# Designing a minibinder for Protein MIX23, change by change

The target is Protein MIX23 from Patellogastropoda.

Target sequence: MRLMDDRIIYALNTSIPTESFTNKVNPATECEKLYREMLKEHESRQVVIKKCITEVSQKVNALKDQRAKDEDDMTVYKNLRKEQKMLHLMQNELNVEEVLKDRSYRTFDEKCRRVYTIPKLNV

Starting binder: SSLARRDALIDEMYQQLNRAQIEADTPEAYEAVKEADGFADRLLDAETPEESKKVARELEAKRDEIRGKMNEKMHPYFDEFVRVFKELA

Structure prediction before any mutation:
């Protein structure tokens, strides 16, 4: 997941010139393209994390049902604790994703604000 | 059943920590949540009732210190975490 943030930063550093040009690149068009890619990548990561949260939640519920049917099965007990912890960790990862999204937007704005205004930052 | 109640309380305990984390606004507040999370892991890894009670006594001894690193929005969630933690121990 965090490799995508590095890719975006690298693309910004290599695509957005320091005001000197070696070829005909439209900085505003490049910044808009990079912004849309950044939005798409962050949304895609959120969707994946939320899908995993849903799947692990379903496993937790299934394991709770199994425990109700066989209270002495230590394998089911250990698996339930593992999945409950996994759910907690994935919820924490969703919180972290929001922080990384905000950092990526700040980096983008620092590189592109001269030629492109991010609509989402004004709301 | 008592097992179903315990399984639900474990989910509630973690949920309170996640809710507190959402409200954290400083690195110190984040570290306070991580410290509380470590107590939850130790409680659930305890193999005997004596170990569980030892972890609960340690949390109670550090409760005010951990709480002091948190902002006011986090306090209800941390307080509920401690209540659920003690019920599990």
């Amino acid at each position: 997941m965090r490799l995508m943030d590095d890719r975006i930063i690298y693309a910004l550093n290599t695509s957005i010139p320091t005001e000197s040009f070696t070829n005909k690149v439209n900085p505003a068009t490049e910044c808009e393209k990079l912004y849309r890619e950044m939005l798409k990548e962050h949304e895609s990561r959120q969707v994946v994390i939320k899908k995993c949260i849903t799947e692990v939640s379903q496993k937790v519920n299934a394991l709770k049902d199994q425990r109700a049917k066989d209270e002495d099965d230590m394998t089911v007990y250990k698996n339930l604790r593992k999945e409950q912890k996994m759910l907690h960790l994935m919820q924490n990862e969703l919180n972290v994703e929001e922080v990384l999204k905000d950092r990526s937007y700040r980096t983008f704005d620092e590189k592109c604000r001269r030629v492109y205004t991010i609509p989402k930052l004004n709301v | 059943s008592s097992l179903a109640r315990r399984d639900a309380l474990i989910d509630e305990m973690y949920q309170q920590l996640n809710r507190a984390q959402i409200e954290a606004d400083t690195p110190e507040a984040y570290e306070a949540v991580k410290e509380a999370d470590g107590f939850a892991d130790r409680l659930l890894d305890a193999e005997t009732p004596e170990e569980s009670k030892k972890v609960a006594r340690e949390l109670e001894a550090k409760r005010d210190e951990i709480r002091g690193k948190m902002n006011e929005k986090m306090h209800p969630y941390f307080d509920e975490f401690v209540r659920v933690f003690k019920e599990l121990a």

Every structure and every verdict on binding here comes from computation, not measurement.

## Asp11→Lys

What does reversing this charge in the binder's first helix do?

Result: Predicted affinity decreases sharply. Asp11 forms a salt bridge with target Lys64 and a hydrogen bond with target Gln84, while the lysine variant cannot be placed reliably. Repulsion from Lys64 is a likely cause, and the starting design remains the parent.

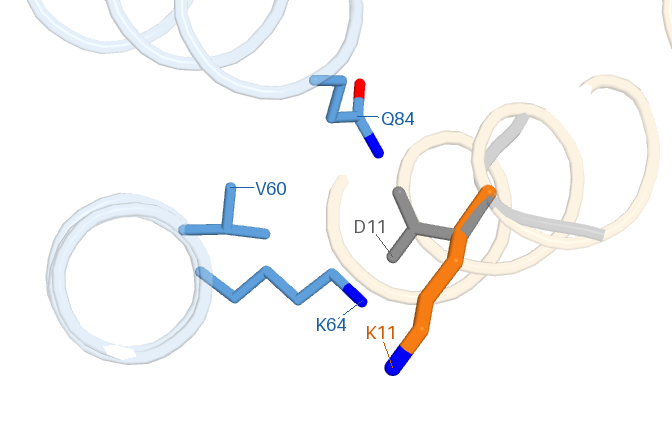
Asp11→Lys overlaid on the parent's pose, with the old side chain gray, the new one orange and target Val60, Lys64 and Gln84 blue. Dashes in these pictures mark polar contacts in a single prediction; the text counts only contacts that most of the models share.

## Asp11→Glu

What about a longer acid at the same position?

Result: The change is predicted to stabilize the complex, and this design becomes the parent. Glu11 keeps both bonds, to target Lys64 and Gln84. Its extra reach may suit the salt bridge, but the contacts leave the gain unclear, since binder Asp7 and Ile10 both lose touch with Gln84.

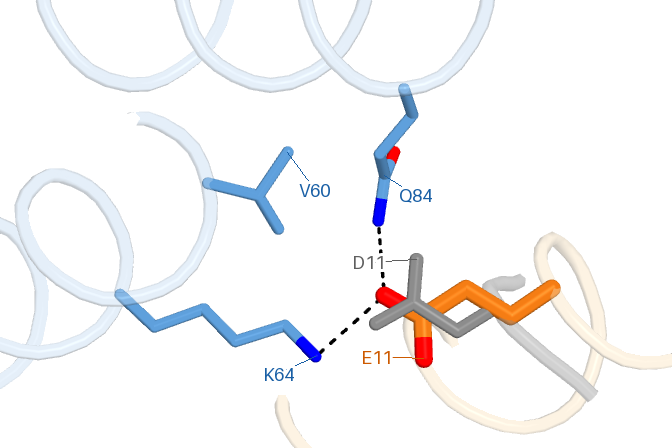
Asp11→Glu beside target Val60, Lys64 and Gln84.

## Leu3→Ala

Does side-chain size matter at the start of the first helix?

Result: Predicted affinity is about the same, so the parent stays. Leu3 rests against target Arg67 and Glu71. Alanine reaches only Glu71, which also gains a hydrogen bond from binder Ser1. The packing against Arg67 appears dispensable.

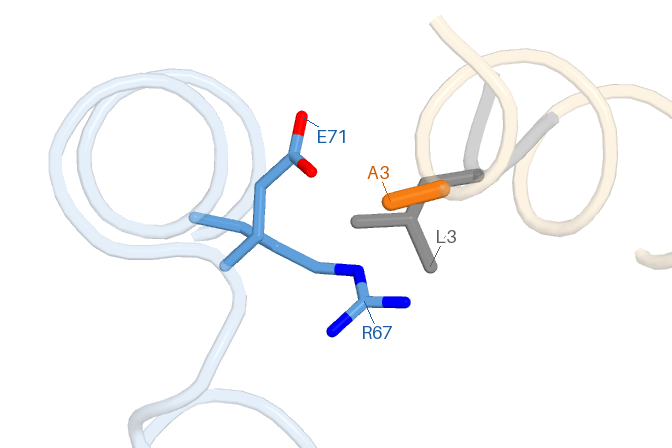
Leu3→Ala beside target Arg67 and Glu71.

## Leu3→Arg and Leu17→Ile

What if two first-helix leucines change together?

Result: The pair is expected to reduce affinity greatly and is dropped. In the parent, Leu3 meets target Arg67 and Glu71, and Leu17 grazes target His88. The variant has no convincing binding mode. Arg3 might repel Arg67, or the branched isoleucine might fit poorly; neither effect is isolated.

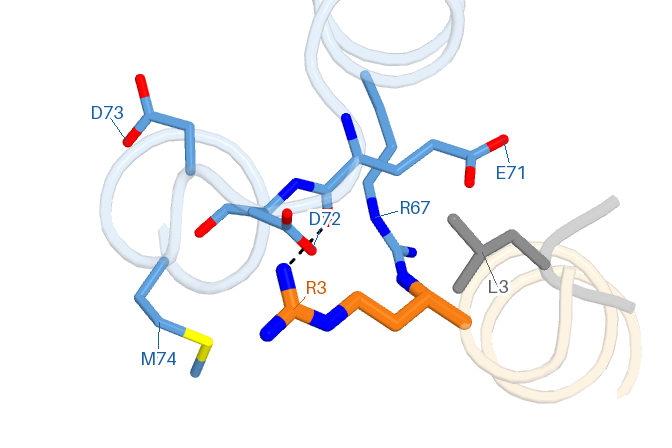
Leu3→Arg near target Arg67, Glu71, Asp72, Asp73 and Met74.

## Asp7→Asn

How does a neutral amide compare with this first-helix acid?

Result: It makes a far poorer predicted binder, so Asp7 stays. The aspartate forms salt bridges with target Arg67 and Arg81 and touches target Lys64. With asparagine, the binder's placement becomes uncertain. The two side chains are similar in size, which points to the lost charge.

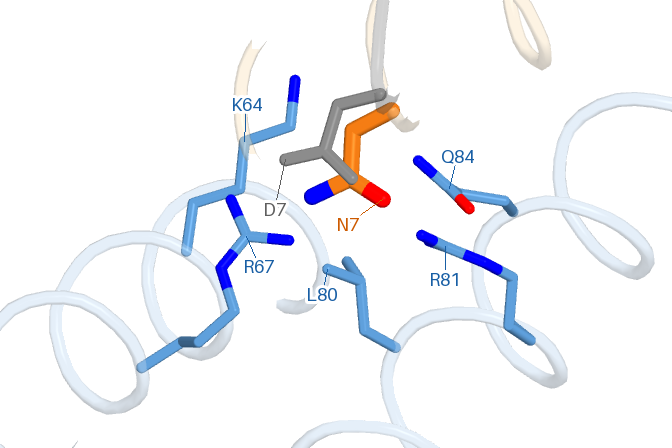
Asp7→Asn overlaid on the parent's pose, among target Lys64, Arg67 and Arg81.

## Tyr14→Phe

What happens when this first-helix ring loses its hydroxyl?

Result: The change is predicted to destabilize the complex severely and is not kept. Tyr14 lies against target Gln84, Lys85 and His88, whereas phenylalanine yields no dependable complex. The hydroxyl may suit these polar surroundings, though no hydrogen bond in the parent explains the loss.

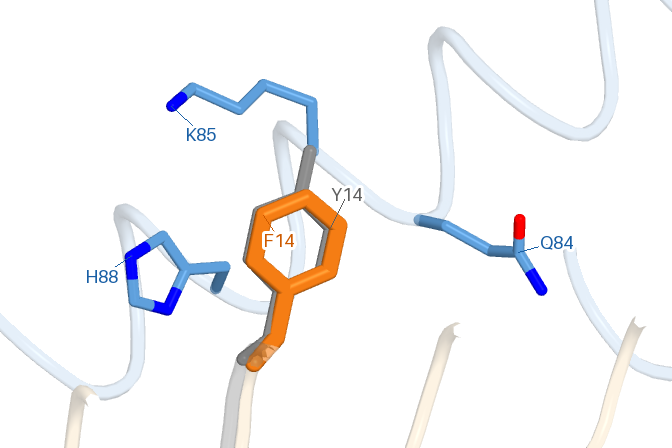
Tyr14→Phe beside target Gln84, Lys85 and His88.

## Ile22→Lys

How does a charged residue fare in place of a hydrophobic one farther along this helix?

Result: Predicted affinity increases, making this the new parent. Lysine leans on target Asn95 as isoleucine does, while binder Asn18 and Asp37 add packing against target Gln91 and His88, respectively. Lysine may better suit this polar patch near target Glu98, although no salt bridge appears.

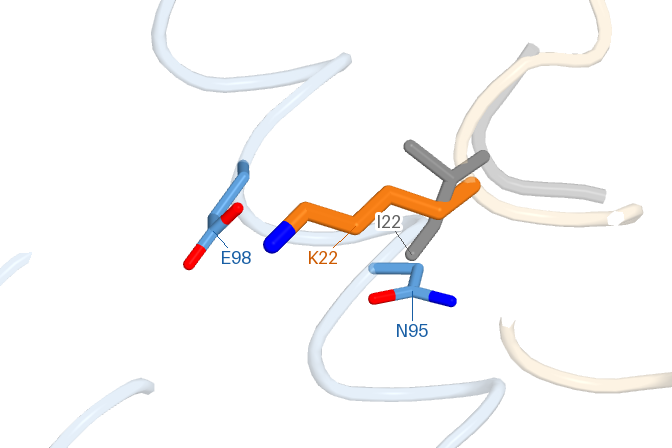
Ile22→Lys near target Asn95 and Glu98.

## Glu11→Lys

How does this parent respond to a positive charge at position 11?

Result: The reversal is predicted to diminish binding drastically, and Glu11 stays. Glutamate pairs with target Lys64, while lysine again leaves no trustworthy arrangement. Both acids fare well here, suggesting that charge complementarity matters.

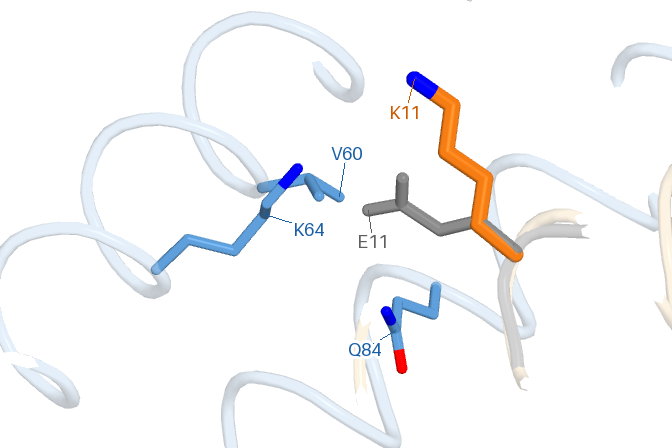
Glu11→Lys overlaid on the parent's pose, near target Val60, Lys64 and Gln84.

## Asp37→Glu

What does lengthening an acid on the second helix do?

Result: Predicted affinity falls steeply, so the parent stands. Asp37 forms a salt bridge with target Lys85 and a hydrogen bond with target His88. Glutamate keeps His88 but trades Lys85 for target Asn92. Binder Tyr14 also loses target Gln84, and binder Asn18 shifts from the target's Gln91 backbone to His88. The extra length may disturb the wider fit.

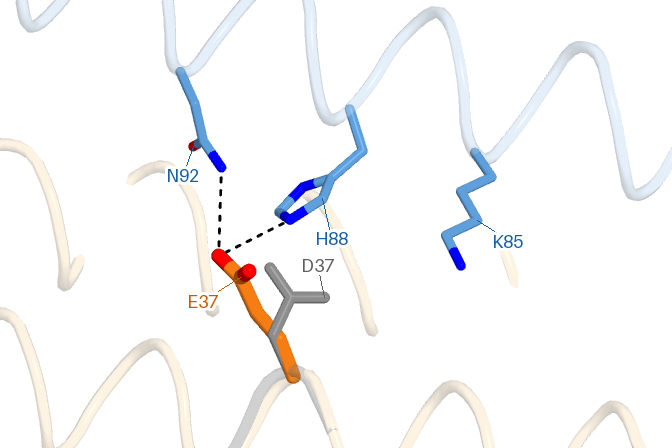
Asp37→Glu beside target Lys85, His88 and Asn92.

## Leu44→Tyr

What comes of placing a large aromatic residue here on the second helix?

Result: This design is a much poorer predicted binder and is set aside. Leu44 only brushes target Tyr77, while tyrosine hydrogen-bonds to target Arg81 and Gln84. However, binder Tyr14 and Asn18 lose their packing against target Gln84 and Gln91, respectively. The new contacts may come at the expense of more useful ones.

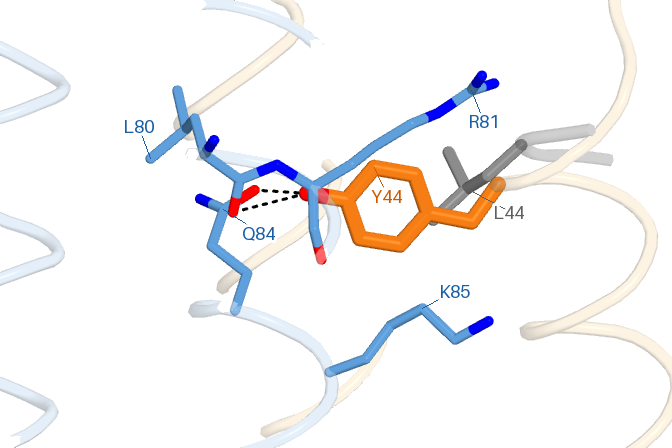
Leu44→Tyr among target Leu80, Arg81, Gln84 and Lys85.

## Gln21→His and Phe85→Val

What if a first-helix histidine accompanies a smaller side chain on the fourth helix?

Result: Together they are expected to enhance affinity, and both pass into the new parent. Like glutamine, His21 touches target Asn92 and hydrogen-bonds to target Asn95. Binder position 85 has no lasting target contact either way, and binder Asp37 loses its salt bridge to target Lys85. These contacts do not explain the gain, and neither change can be credited alone.

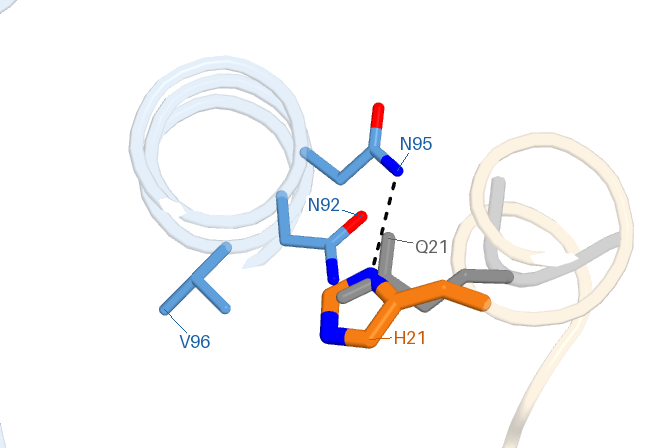
Gln21→His beside target Asn92, Asn95 and Val96.

## Tyr14→His

How does a smaller polar ring do at position 14?

Result: It is predicted to diminish binding greatly, so tyrosine stays. Tyr14 spans target Gln84 and His88, but histidine reaches only His88. Binder Asn18 and His21 also lose hydrogen bonds to target Gln91, Asn92 and Asn95, suggesting that tyrosine helps seat the helix.

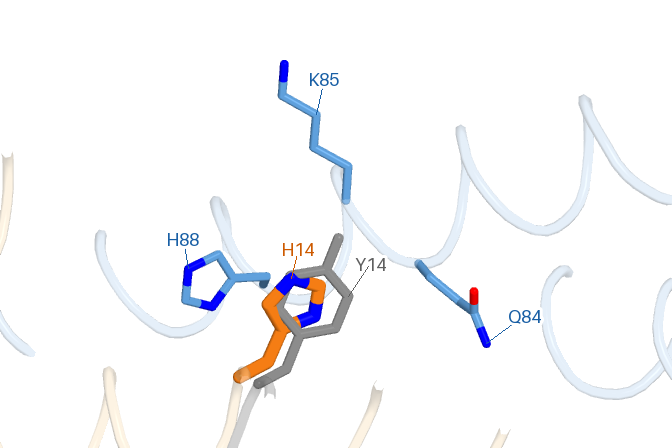
Tyr14→His beside target Gln84, Lys85 and His88.

## Asp7→Asn and Tyr77→His

What happens when Asn7 comes with a change on the binder's fourth helix?

Result: Predicted affinity decreases heavily, and neither change is kept. Asp7's salt bridges to target Arg67 and Arg81 give way to an unreliable complex. Binder Tyr77 has no consistent target contact in the parent, and the earlier result suggests Asn7 alone could explain the drop.

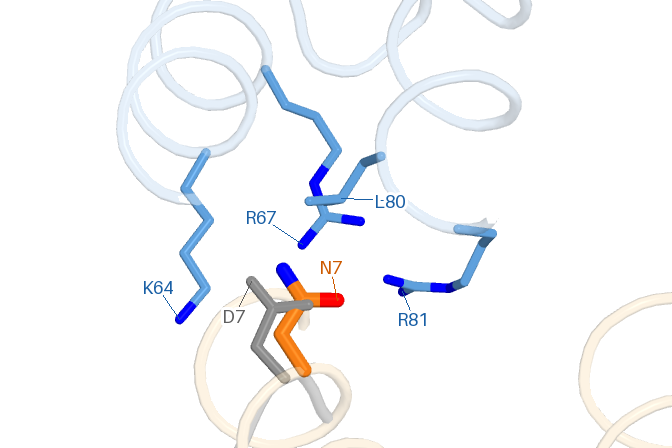
Asp7→Asn overlaid on the parent's pose, near target Lys64, Arg67, Leu80 and Arg81.

## Arg6→Ile and Asp7→Asn

What if two adjacent first-helix charges are removed together?

Result: The pair is predicted to destabilize the complex strongly and is discarded. Binder Arg6 sits near the like-charged target Arg81, while Asp7 pairs with that arginine and target Arg67. The variant finds no well-defined position, so any relief from repulsion apparently cannot offset losing the acid.

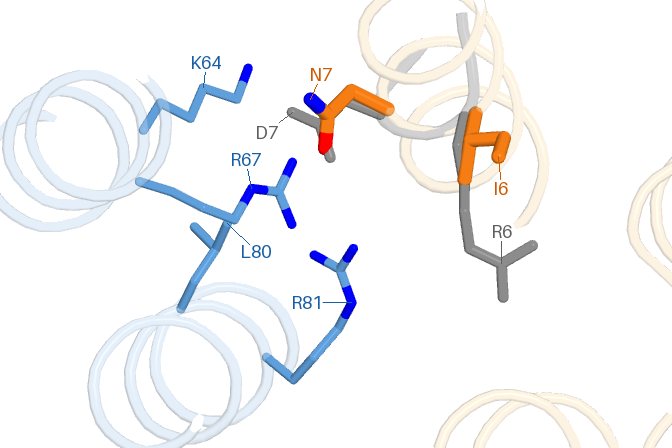
Arg6→Ile and Asp7→Asn overlaid on the parent's pose, near target Arg67 and Arg81.

## Ala8→Asp and Ile10→Val

How do an extra acid and a shorter hydrophobic residue affect the first helix's fit?

Result: Predicted affinity holds roughly steady, and the parent is retained. Ala8 has no regular partner, whereas Asp8 forms a salt bridge with target Lys64. Val10 keeps isoleucine's contact with target Arg81 and adds target Gln84. The new bridge may add little because binder Glu11 already pairs with Lys64.

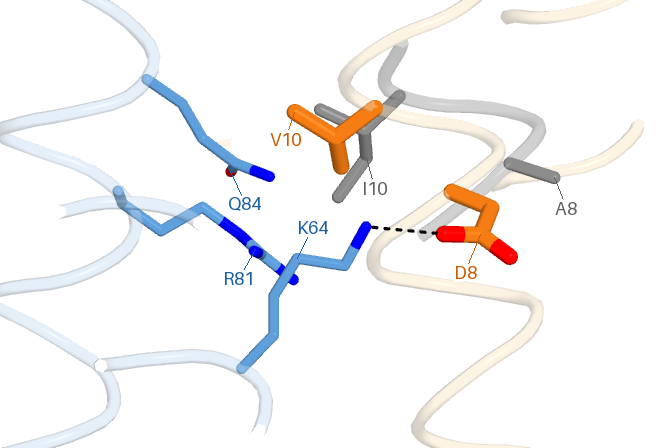
Ala8→Asp and Ile10→Val near target Lys64, Arg81 and Gln84.

## Leu3→Pro

What does proline do near the binder's N-terminus?

Result: Predicted binding is essentially unchanged, so Leu3 stays. Like alanine, proline keeps the contact with target Glu71 and gives up target Arg67. Proline is often tolerated in a helix's first turn, which may explain the lack of a penalty.

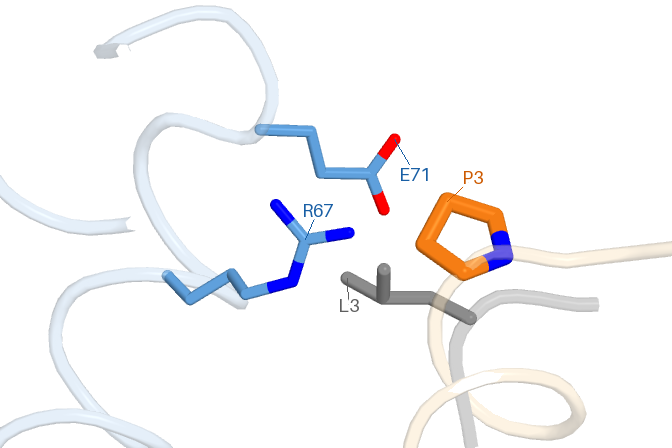
Leu3→Pro beside target Arg67 and Glu71.

## Ile10→Arg and Asp37→Ser

What if the first helix gains a positive charge while the second loses a negative one?

Result: The combination is expected to reduce affinity sharply and is not adopted. Ile10 rests on target Arg81, whereas arginine hydrogen-bonds to target Tyr77 and approaches target Arg67. Ser37 preserves the hydrogen bond to target His88, but binder Tyr14 loses target Gln84. Greater net positive charge probably suits this basic surface poorly, though the two changes cannot be separated.

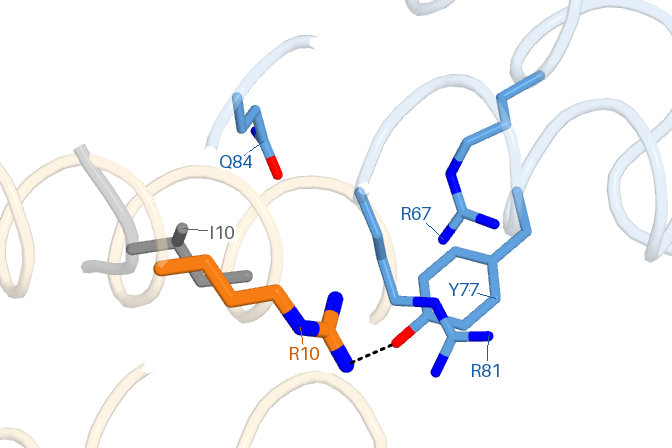
Ile10→Arg among target Arg67, Tyr77, Arg81 and Gln84.

## Asp11→Glu, Gln21→His, Ile22→Lys and Phe85→Val together

The best design carries these four changes and is a far better predicted binder than the start, with a confidently modelled interface.

Final binder: SSLARRDALIEEMYQQLNRAHKEADTPEAYEAVKEADGFADRLLDAETPEESKKVARELEAKRDEIRGKMNEKMHPYFDEFVRVVKELA

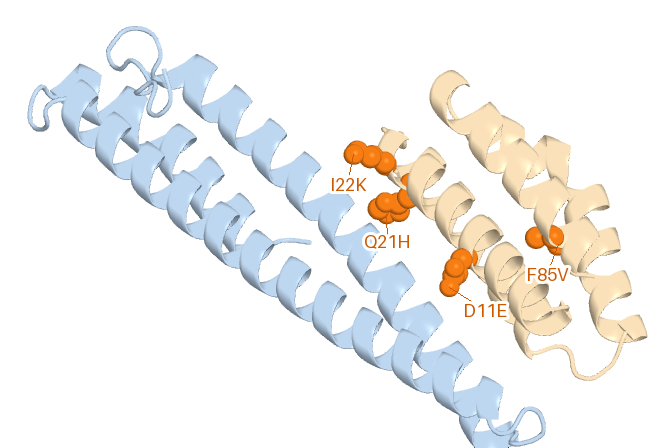
The final complex, with the target pale blue, the binder pale orange and the changed side chains as orange spheres.

## What MIX23 wants from a binder

The predictions favor acids facing the target's basic residues: binder Asp7 against Arg67 and Arg81, and Glu11 against Lys64. On the binder's second helix, Asp37 meets target His88, and Asp41, never varied, pairs with target Lys85.

At binder position 14, they favor tyrosine over phenylalanine or histidine, packed against target Gln84 and His88. Farther along, the binder's polar Asn18, His21 and Lys22 cover target Gln91, Asn92 and Asn95. Binder position 3 is more forgiving, accepting alanine or proline.

The predictions argue against neutralizing Asp7, placing lysine at position 11, lengthening Asp37 or putting tyrosine at position 44. They also counsel caution with any change that pulls binder Tyr14 away from target Gln84, even one that adds contacts elsewhere.